# Editing an antibody Fv against PemK-like protein

The target is PemK-like protein.

Target sequence: MIKGKVVLLPFPFDDLSVAKVRPAVCLTEPIGSYNHVVLAFITSQIPPDILETDFVLDARRADFTLTGLKVSSALRLHRLMTVTTSLIRCELGELSSSMKEEVDKRLRNLFEL

Starting Fv: VH: EVQLLESGGGLVQPGGSLRLSCAASGFTVSDYRMSWVRQAPGKGLEWVSAIFGSDGSTYYADSVKGRFTISRDNSKNTLYLQMNSLRAEDTAVYYCAKQQYFIDYWGQGTLVTVSS VL: DIQMTQSPSSLSASVGDRVTITCRASQSKNFVVNWYQQKPGKAPKLLIYADDELESGVPSRFSGSGSGTDFTLTISSLQPEDFATYYCQQDNFSNIYTFGQGTKVEIK

Modelled complex:
Amino acid sequence: MIKGKVVLLPFPFDDLSVAKVRPAVCLTEPIGSYNHVVLAFITSQIPPDILETDFVLDARRADFTLTGLKVSSALRLHRLMTVTTSLIRCELGELSSSMKEEVDKRLRNLFEL
Amino acid sequence: EVQLLESGGGLVQPGGSLRLSCAASGFTVSDYRMSWVRQAPGKGLEWVSAIFGSDGSTYYADSVKGRFTISRDNSKNTLYLQMNSLRAEDTAVYYCAKQQYFIDYWGQGTLVTVSS
Amino acid sequence: DIQMTQSPSSLSASVGDRVTITCRASQSKNFVVNWYQQKPGKAPKLLIYADDELESGVPSRFSGSGSGTDFTLTISSLQPEDFATYYCQQDNFSNIYTFGQGTKVEIK
Repeated sequence: MIKGKVVLLPFPFDDLSVAKVRPAVCLTEPIGSYNHVVLAFITSQIPPDILETDFVLDARRADFTLTGLKVSSALRLHRLMTVTTSLIRCELGELSSSMKEEVDKRLRNLFEL
Repeated sequence: EVQLLESGGGLVQPGGSLRLSCAASGFTVSDYRMSWVRQAPGKGLEWVSAIFGSDGSTYYADSVKGRFTISRDNSKNTLYLQMNSLRAEDTAVYYCAKQQYFIDYWGQGTLVTVSS
Repeated sequence: DIQMTQSPSSLSASVGDRVTITCRASQSKNFVVNWYQQKPGKAPKLLIYADDELESGVPSRFSGSGSGTDFTLTISSLQPEDFATYYCQQDNFSNIYTFGQGTKVEIK
């Protein structure tokens, strides 16, 4: 199962020129014959204006270490991307069950479901 | 302070079995990806096995798959490696390793010698 | 499994020399490369992670580079304390790790 994994992948941001890998959460299992996965981005640059759909992965949480992340980060659930699994470089860790519940709640809110 | 203390190494005959232990302190074993990495005398590093976080998923190198079993006892904060059907090429120092992002702490190692 | 072929197997260099160690992967996708230093009788120490990121506390004379199948560790100005064996290691999406064979660096 890939859903809930914290992974590293090259992220084509503003200029599509990617020199470094960045963390993200897999939101789905692989889809279709091209193994597409929906991801949400993780940033260590926590925004000053946290959105209702952001989930802060605080390093002080007891379950933070399961993510494999080094520092407190924000999971930005409005920043979604679909990629083929061949773009994923490696796995860092995973979301805890409690984090997955928070993500589910925020995704339902995002999509008004 | 993080500490990893391997034990259980020794001399064993080919085809025999041995269980390695890694007692951890300063952190909770089930919170981190934990690995065994080995190094044959005078040789390089070879990753052997890992066990992941709260779900306990396990992974093995092809060279040991089916013969070695990684496990943990959370009440004792201890990682184990059960080694069965040992071969001469399994002779090595076995390191226990803790991973956050990538491996950040290693134990001192315990020597396993497989010889007639 | 992704095989990592490291070269050279050993080298001798003088203090101040630029040293380059190369690692070639058997495939071009779904892994990152980490670099470790190991001194005799000691456990390995992480130097470079995720291809080119310098680990905290590691001197800036160490750098990593590479893409696809070819990866390089560079020591820009070799110091006496850099006598060690260096290993590349792939960390992949299938959670199977492999190390290169190692490069022993000897200071003249």

Every structure and binding effect here is inferred by computation, not observed.

## L:D51->N + L:D52->Y + L:D91->G

Light-chain L:D51 and L:D52 form salt bridges with target R89 and K20, while L:D91 grazes R89 and C90. (H: and L: mark the binder's chains, each numbered sequentially; target residues have no prefix.) With all three edited, predicted affinity falls far below that of the starting design. The variant has no reliable pose. Removing acids that face basic residues is a plausible cause, though the edits cannot be separated.

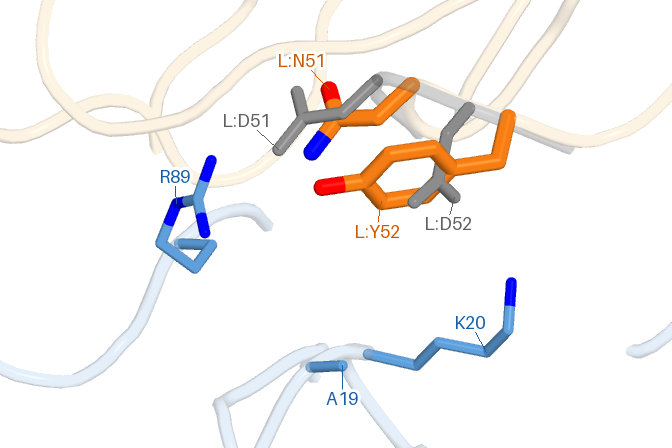
L:D52->Y and L:D51->N, laid onto the earlier pose near K20 and R89, with old side chains gray, new ones orange and target residues blue. These views use one predicted model apiece and draw its polar contacts as dashes; the text follows the consensus of the predictions, so the two can differ.

## H:Y32->T + L:D91->W + L:F93->Y

H:Y32 rests against T65, L:D91 skims R89 and C90, and L:F93 packs against I2, I88, C90 and E91. If these edits are made, binding is likely to be poorer. The model cannot place this variant with confidence. Tryptophan may crowd the interface, or tyrosine's hydroxyl may suit a largely nonpolar patch badly.

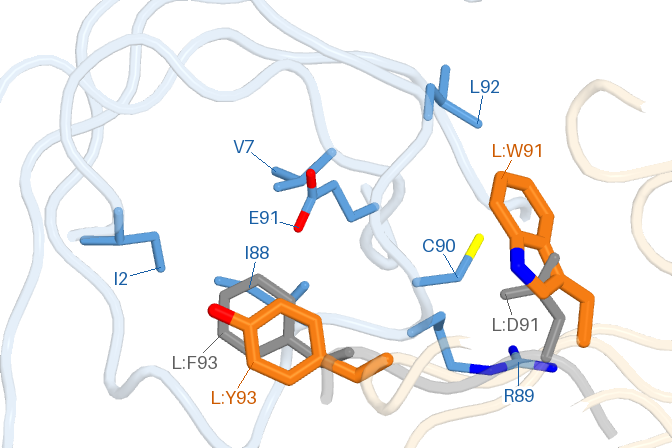
L:F93->Y and L:D91->W with target I2, V7 and I88 through L92.

## L:N30->I + L:D91->Q

L:N30 hydrogen-bonds to the backbone of S86 and I88, and L:D91 makes only glancing contact. Computed against the start, the outcome is strongly positive for binding, and this becomes the best design so far.

Both new side chains touch lightly, L:I30 at S86 and R89, and L:Q91 at R89, C90 and E91. Around them, H:S54 gains hydrogen bonds to E94, and L:K29 takes over backbone bonding to R89 from L:F31, while L:D51 loses its salt bridge. Removing an acid near target E91 may help, but neither edit is tested alone.

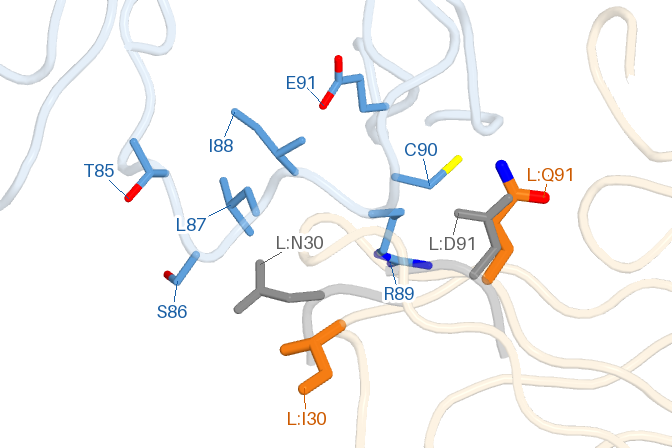
L:N30->I and L:D91->Q beside target T85 through E91.

## L:K29->I + L:F31->V

The L:K29 backbone bonds to R89, which L:F31 now only brushes. Relative to the best design so far, this pair lowers predicted affinity. L:I29 makes no lasting contact, the backbone bond passes to L:V31, L:I30 leans on R89 and the L:D51 salt bridge returns. These contacts do not explain the loss.

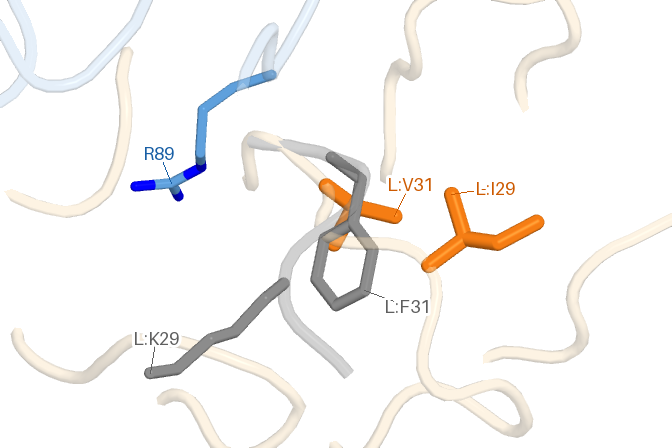
L:K29->I and L:F31->V near R89, with the old binder laid onto the new pose.

## H:S54->E

H:S54 bonds to E94 through both backbone and side chain. With glutamate here, binding is likely to be comparable, and the edit is not kept. H:E54 retains the backbone bond and reaches L66, but brings its charge close to E94. Added packing and repulsion may roughly cancel.

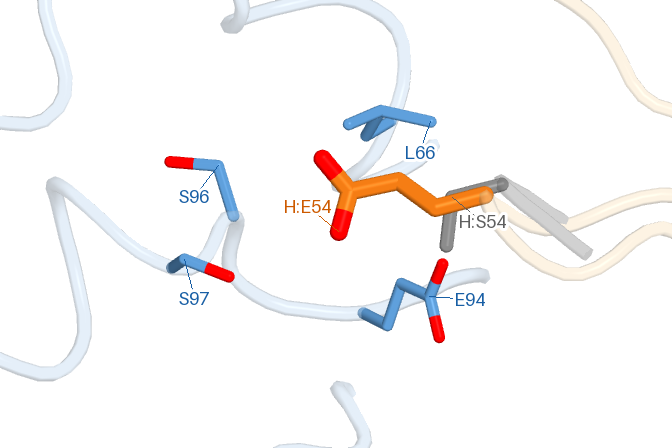
H:S54->E among target L66, E94, S96 and S97.

## L:V32->T + L:E55->R + L:F93->Y

L:V32 sits against R89 and C90, and L:E55 pairs with K70. L:F93 covers I2, K5, V7, I88, C90 and E91, and its backbone bonds to that of R89. The computed outcome is strongly negative, with no dependable pose. Arginine facing K70 turns attraction into likely repulsion, and the other edits put hydroxyls into nonpolar contacts; any could contribute.

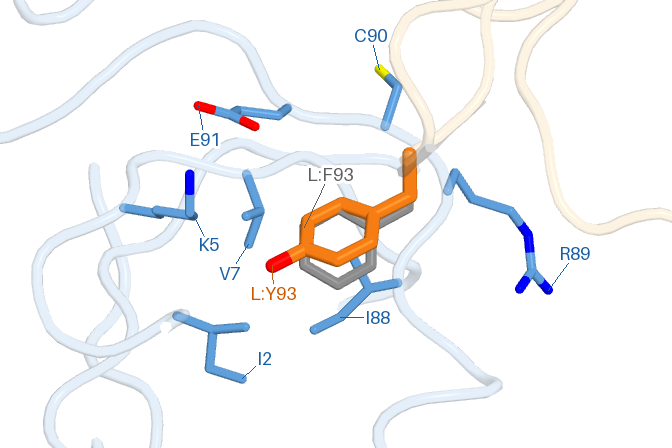
L:F93->Y with target I2, V7, I88, C90 and E91.

## L:I30->V + L:E53->Q + L:E55->Q

L:I30 lightly touches S86 and R89, while L:E53 and L:E55 form salt bridges with K20 and K70. These edits lower predicted affinity. L:V30 packs against L87 and R89, and L:D51 regains R89 as L:K29 lets go, but the glutamines hardly reach their lysines. Amides keep glutamate's shape without its charge, so the missing salt bridges are the likeliest cost.

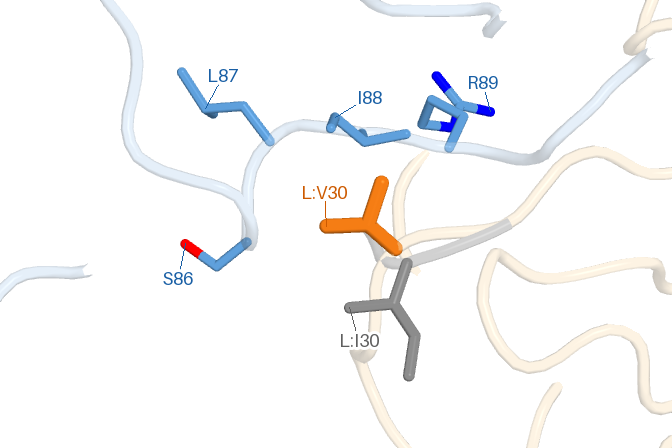
L:I30->V beside target S86 through R89.

## H:Y101->I + L:D51->E

H:Y101 makes a main-chain hydrogen bond with G68 and lies against L69, K70 and L92; L:D51 just brushes V21 and R89. If both change, binding is likely to be much poorer. No convincing pose emerges. Isoleucine, branched close to the backbone, may fit badly where a flat ring lay, although the longer acid could also be responsible.

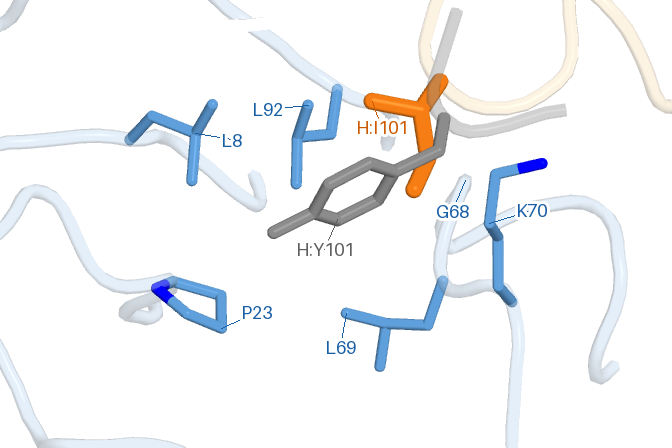
H:Y101->I with target L8, G68, L69, K70 and L92.

## L:N95->K

L:N95 hydrogen-bonds to E91. Computed against the best design so far, lysine here is strongly negative for binding, and the pose becomes uncertain. A positive charge near glutamate looks attractive, but this single edit suggests that the site needs asparagine's short reach or particular bonding geometry.

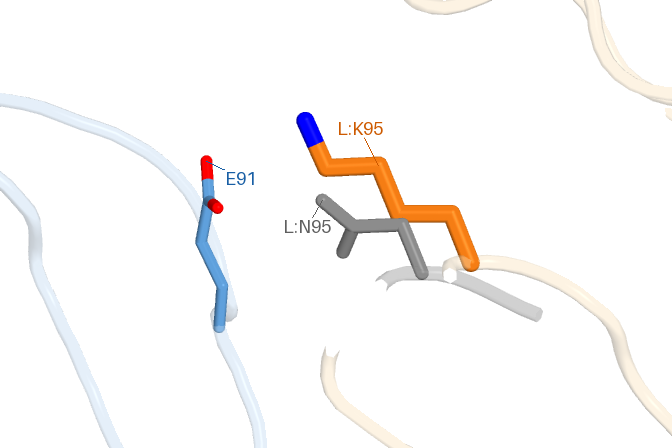
L:N95->K beside target E91.

## H:Y101->F + L:N92->F

H:Y101 spans G68 to K70 and L92, while L:N92 grazes R89, C90 and E91. With phenylalanine at both, predicted affinity drops sharply. Without a trustworthy pose, we cannot tell whether the missing hydroxyl or the added bulk at L:92 matters more.

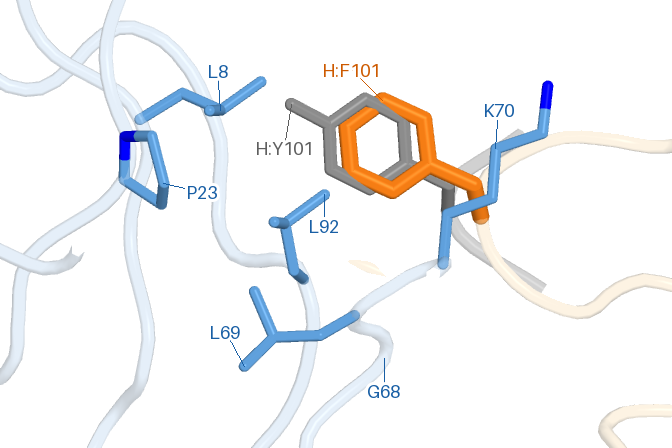
H:Y101->F with target L8, G68, L69, K70 and L92.

## H:S54->E + L:I30->N + L:F93->I

H:S54 bonds to E94, L:I30 skims S86 and R89, and L:F93 covers the broad patch around I88. With these edits, binding is likely to be better, and all three carry forward into the new best design so far.

H:E54 still sits near the like charge of E94, but packs against L66 and S96 and bonds to the backbone and side chain of S97. The restored L:N30 bonds to the backbone of T85, S86 and I88, while L:I93 packs only against I88. L:F31 reclaims backbone bonding to R89 from L:K29, and the L:D51 salt bridge returns. Since H:S54->E alone made little difference, the gain probably involves the light-chain edits or the combination.

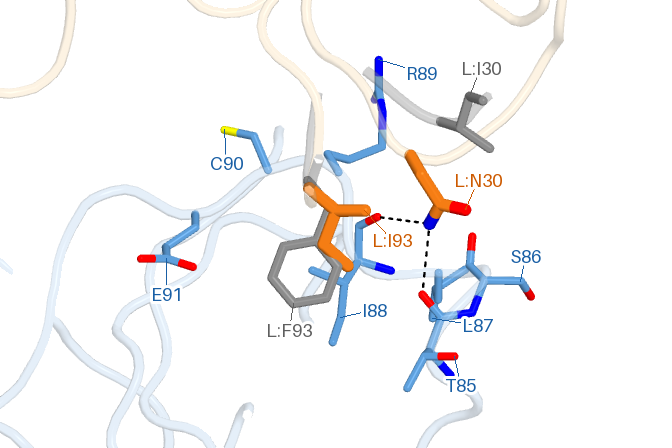
L:F93->I and L:I30->N along target T85 through E91.

## H:Y101->S + L:V32->Q

H:Y101 keeps its G68 bond and its packing on L69, K70 and L92, and L:V32 lies against R89 and C90. The computed outcome of this pair is strongly negative. H:S101 bonds to the G68 backbone but loses the packing, and L:Q32 packs only against C90. Neighboring H:F102 comes away from L8 and C90. Lost nonpolar contact probably outweighs the packing picked up by H:F52 and L:Q91.

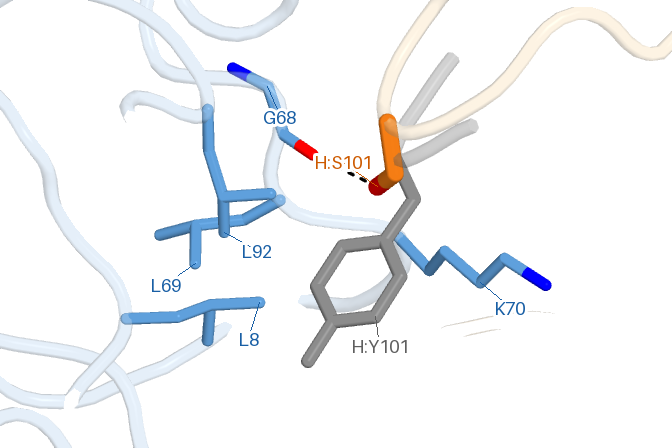
H:Y101->S with target L8, G68, L69, K70 and L92.

## H:R33->L + H:Q100->W

H:R33 forms a salt bridge with E91 and bonds to the backbone of E91 and L92; H:Q100 bonds to the L69 backbone. Replacing both lowers predicted affinity greatly. H:L33 has no persistent contact. H:W100 keeps the L69 bond and spreads over F64, T65, G68 and K70, yet H:Y101 loses its G68 bond and H:F102 leaves L8 and C90. Leucine cannot replace arginine's polar contacts, and tryptophan may displace the loop.

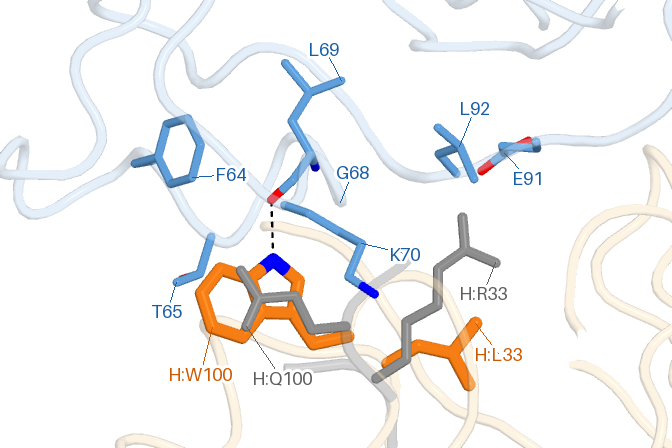
H:Q100->W and H:R33->L with target F64, T65, K70, E91 and L92.

## L:D52->N

By now L:D52 makes only slight contact with K20. With asparagine, binding is likely to be comparable, so aspartate stays. L:N52 bonds to the backbone of A19. The charge here seems dispensable, perhaps because L:E53 can pair with K20.

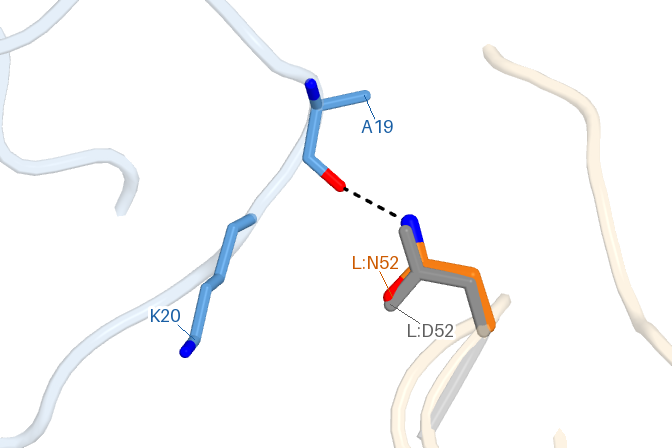
L:D52->N near target A19 and K20.

## H:Y101->L

Here the tyrosine, bonded to G68 and packed against L69, K70 and L92, changes alone. The computed outcome is negative for binding. H:L101 still meets K70 and L92, but the G68 bond disappears and H:F102 loses L8 and C90. Hydrophobicity alone seems insufficient; this side chain may also help position the loop.

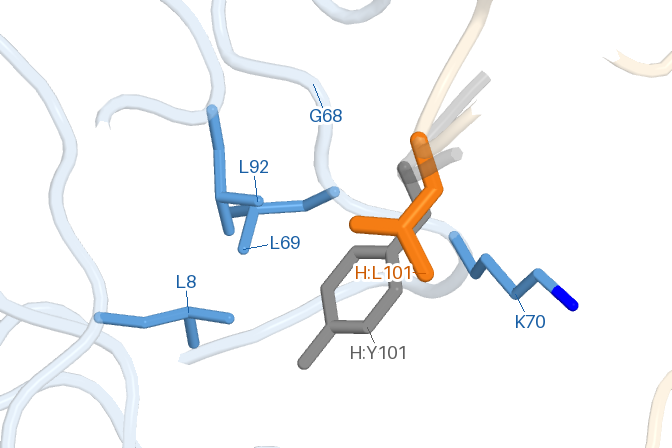
H:Y101->L with target L8, G68, L69, K70 and L92.

## H:Q100->F + H:Y101->Q

H:Q100 and H:Y101 hold the backbone at L69 and G68, with the ring reaching K70 and L92. Changing both neither raises nor lowers predicted affinity appreciably, and the variant is set aside.

H:F100 packs against T65 and G68 through K70, while H:Q101 bonds to the G68 backbone and still reaches K70 and L92. H:F52 and L:Y49 gain contacts, whereas H:D31, H:E54 and H:F102 lose some. Glutamine combines packing with hydrogen bonding, as tyrosine does here, though the neighboring ring may be compensating.

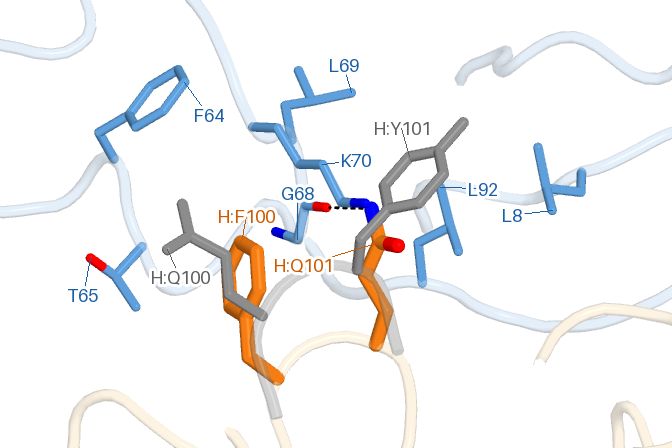
H:Y101->Q and H:Q100->F with target T65, G68, L69, K70 and L92.

## H:Q99->K

H:Q99 has no sustained contact with the target. With lysine, binding is likely to be better, and the edit is kept. H:K99 makes no steady contact either. L:N95 gains packing on E91, while the H:R33 and L:E55 salt bridges and the H:F102 contact with C90 disappear. The contacts do not account for the gain; an indirect effect on loop shape is possible.

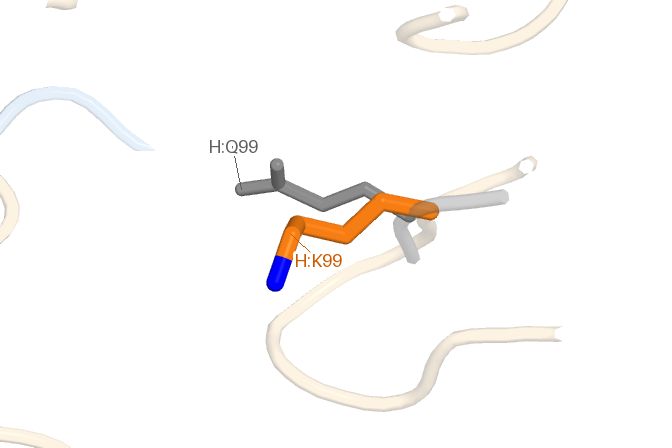
H:Q99->K, with no target residue close enough to be drawn.

## The final design and what the target favors

This last variant is the overall best, with a confidently modelled interface and far better predicted binding than the start. It carries H:S54->E + H:Q99->K + L:D91->Q + L:F93->I, with L:N30 back as it began.

Final Fv: VH: EVQLLESGGGLVQPGGSLRLSCAASGFTVSDYRMSWVRQAPGKGLEWVSAIFGEDGSTYYADSVKGRFTISRDNSKNTLYLQMNSLRAEDTAVYYCAKKQYFIDYWGQGTLVTVSS VL: DIQMTQSPSSLSASVGDRVTITCRASQSKNFVVNWYQQKPGKAPKLLIYADDELESGVPSRFSGSGSGTDFTLTISSLQPEDFATYYCQQQNISNIYTFGQGTKVEIK

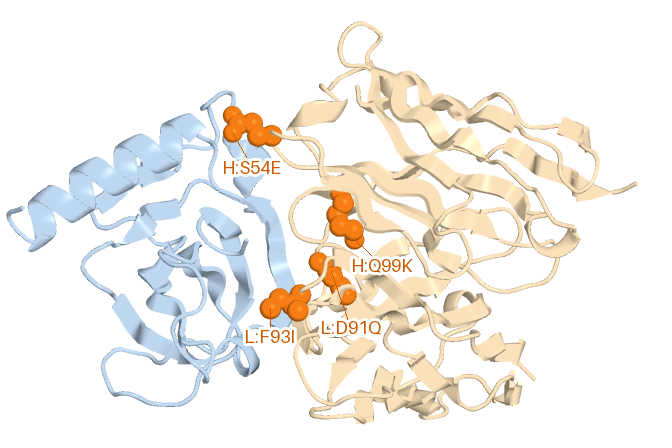
The final complex, with the target pale blue, the binder pale orange and side chains that differ from the start as orange spheres.

The predictions favor a binder that hydrogen-bonds to the target's exposed backbone: L:N30 at T85, S86 and I88, the L:F31 main chain at R89, H:R33 at L92, and H:Q100 and H:Y101 at L69 and G68. Position H:101 appears to need packing against K70 and L92 together with the G68 bond, and tyrosine is the best-supported choice. Nonpolar side chains fill in alongside, with H:F102 on L8 and L92, L:V32 on R89 and C90, and L:I93 on I88. H:Y32 covers T65.

Acids at L:51 and L:53 suit R89 and K20, while L:52 tolerates an amide. Near E91, the favored designs have neutral amides at L:91 and L:95. Glutamate at H:54 can reach S97 but brings no predicted gain alone, whereas lysine at H:99 does.

The clearest edits to avoid are lysine at L:95 and leucine at H:101. On the weaker evidence of combined edits, the predictions also disfavor removing several light-chain acids at once, reversing the charge facing K70, replacing H:R33 with leucine, and putting aromatic bulk at L:91 or L:92.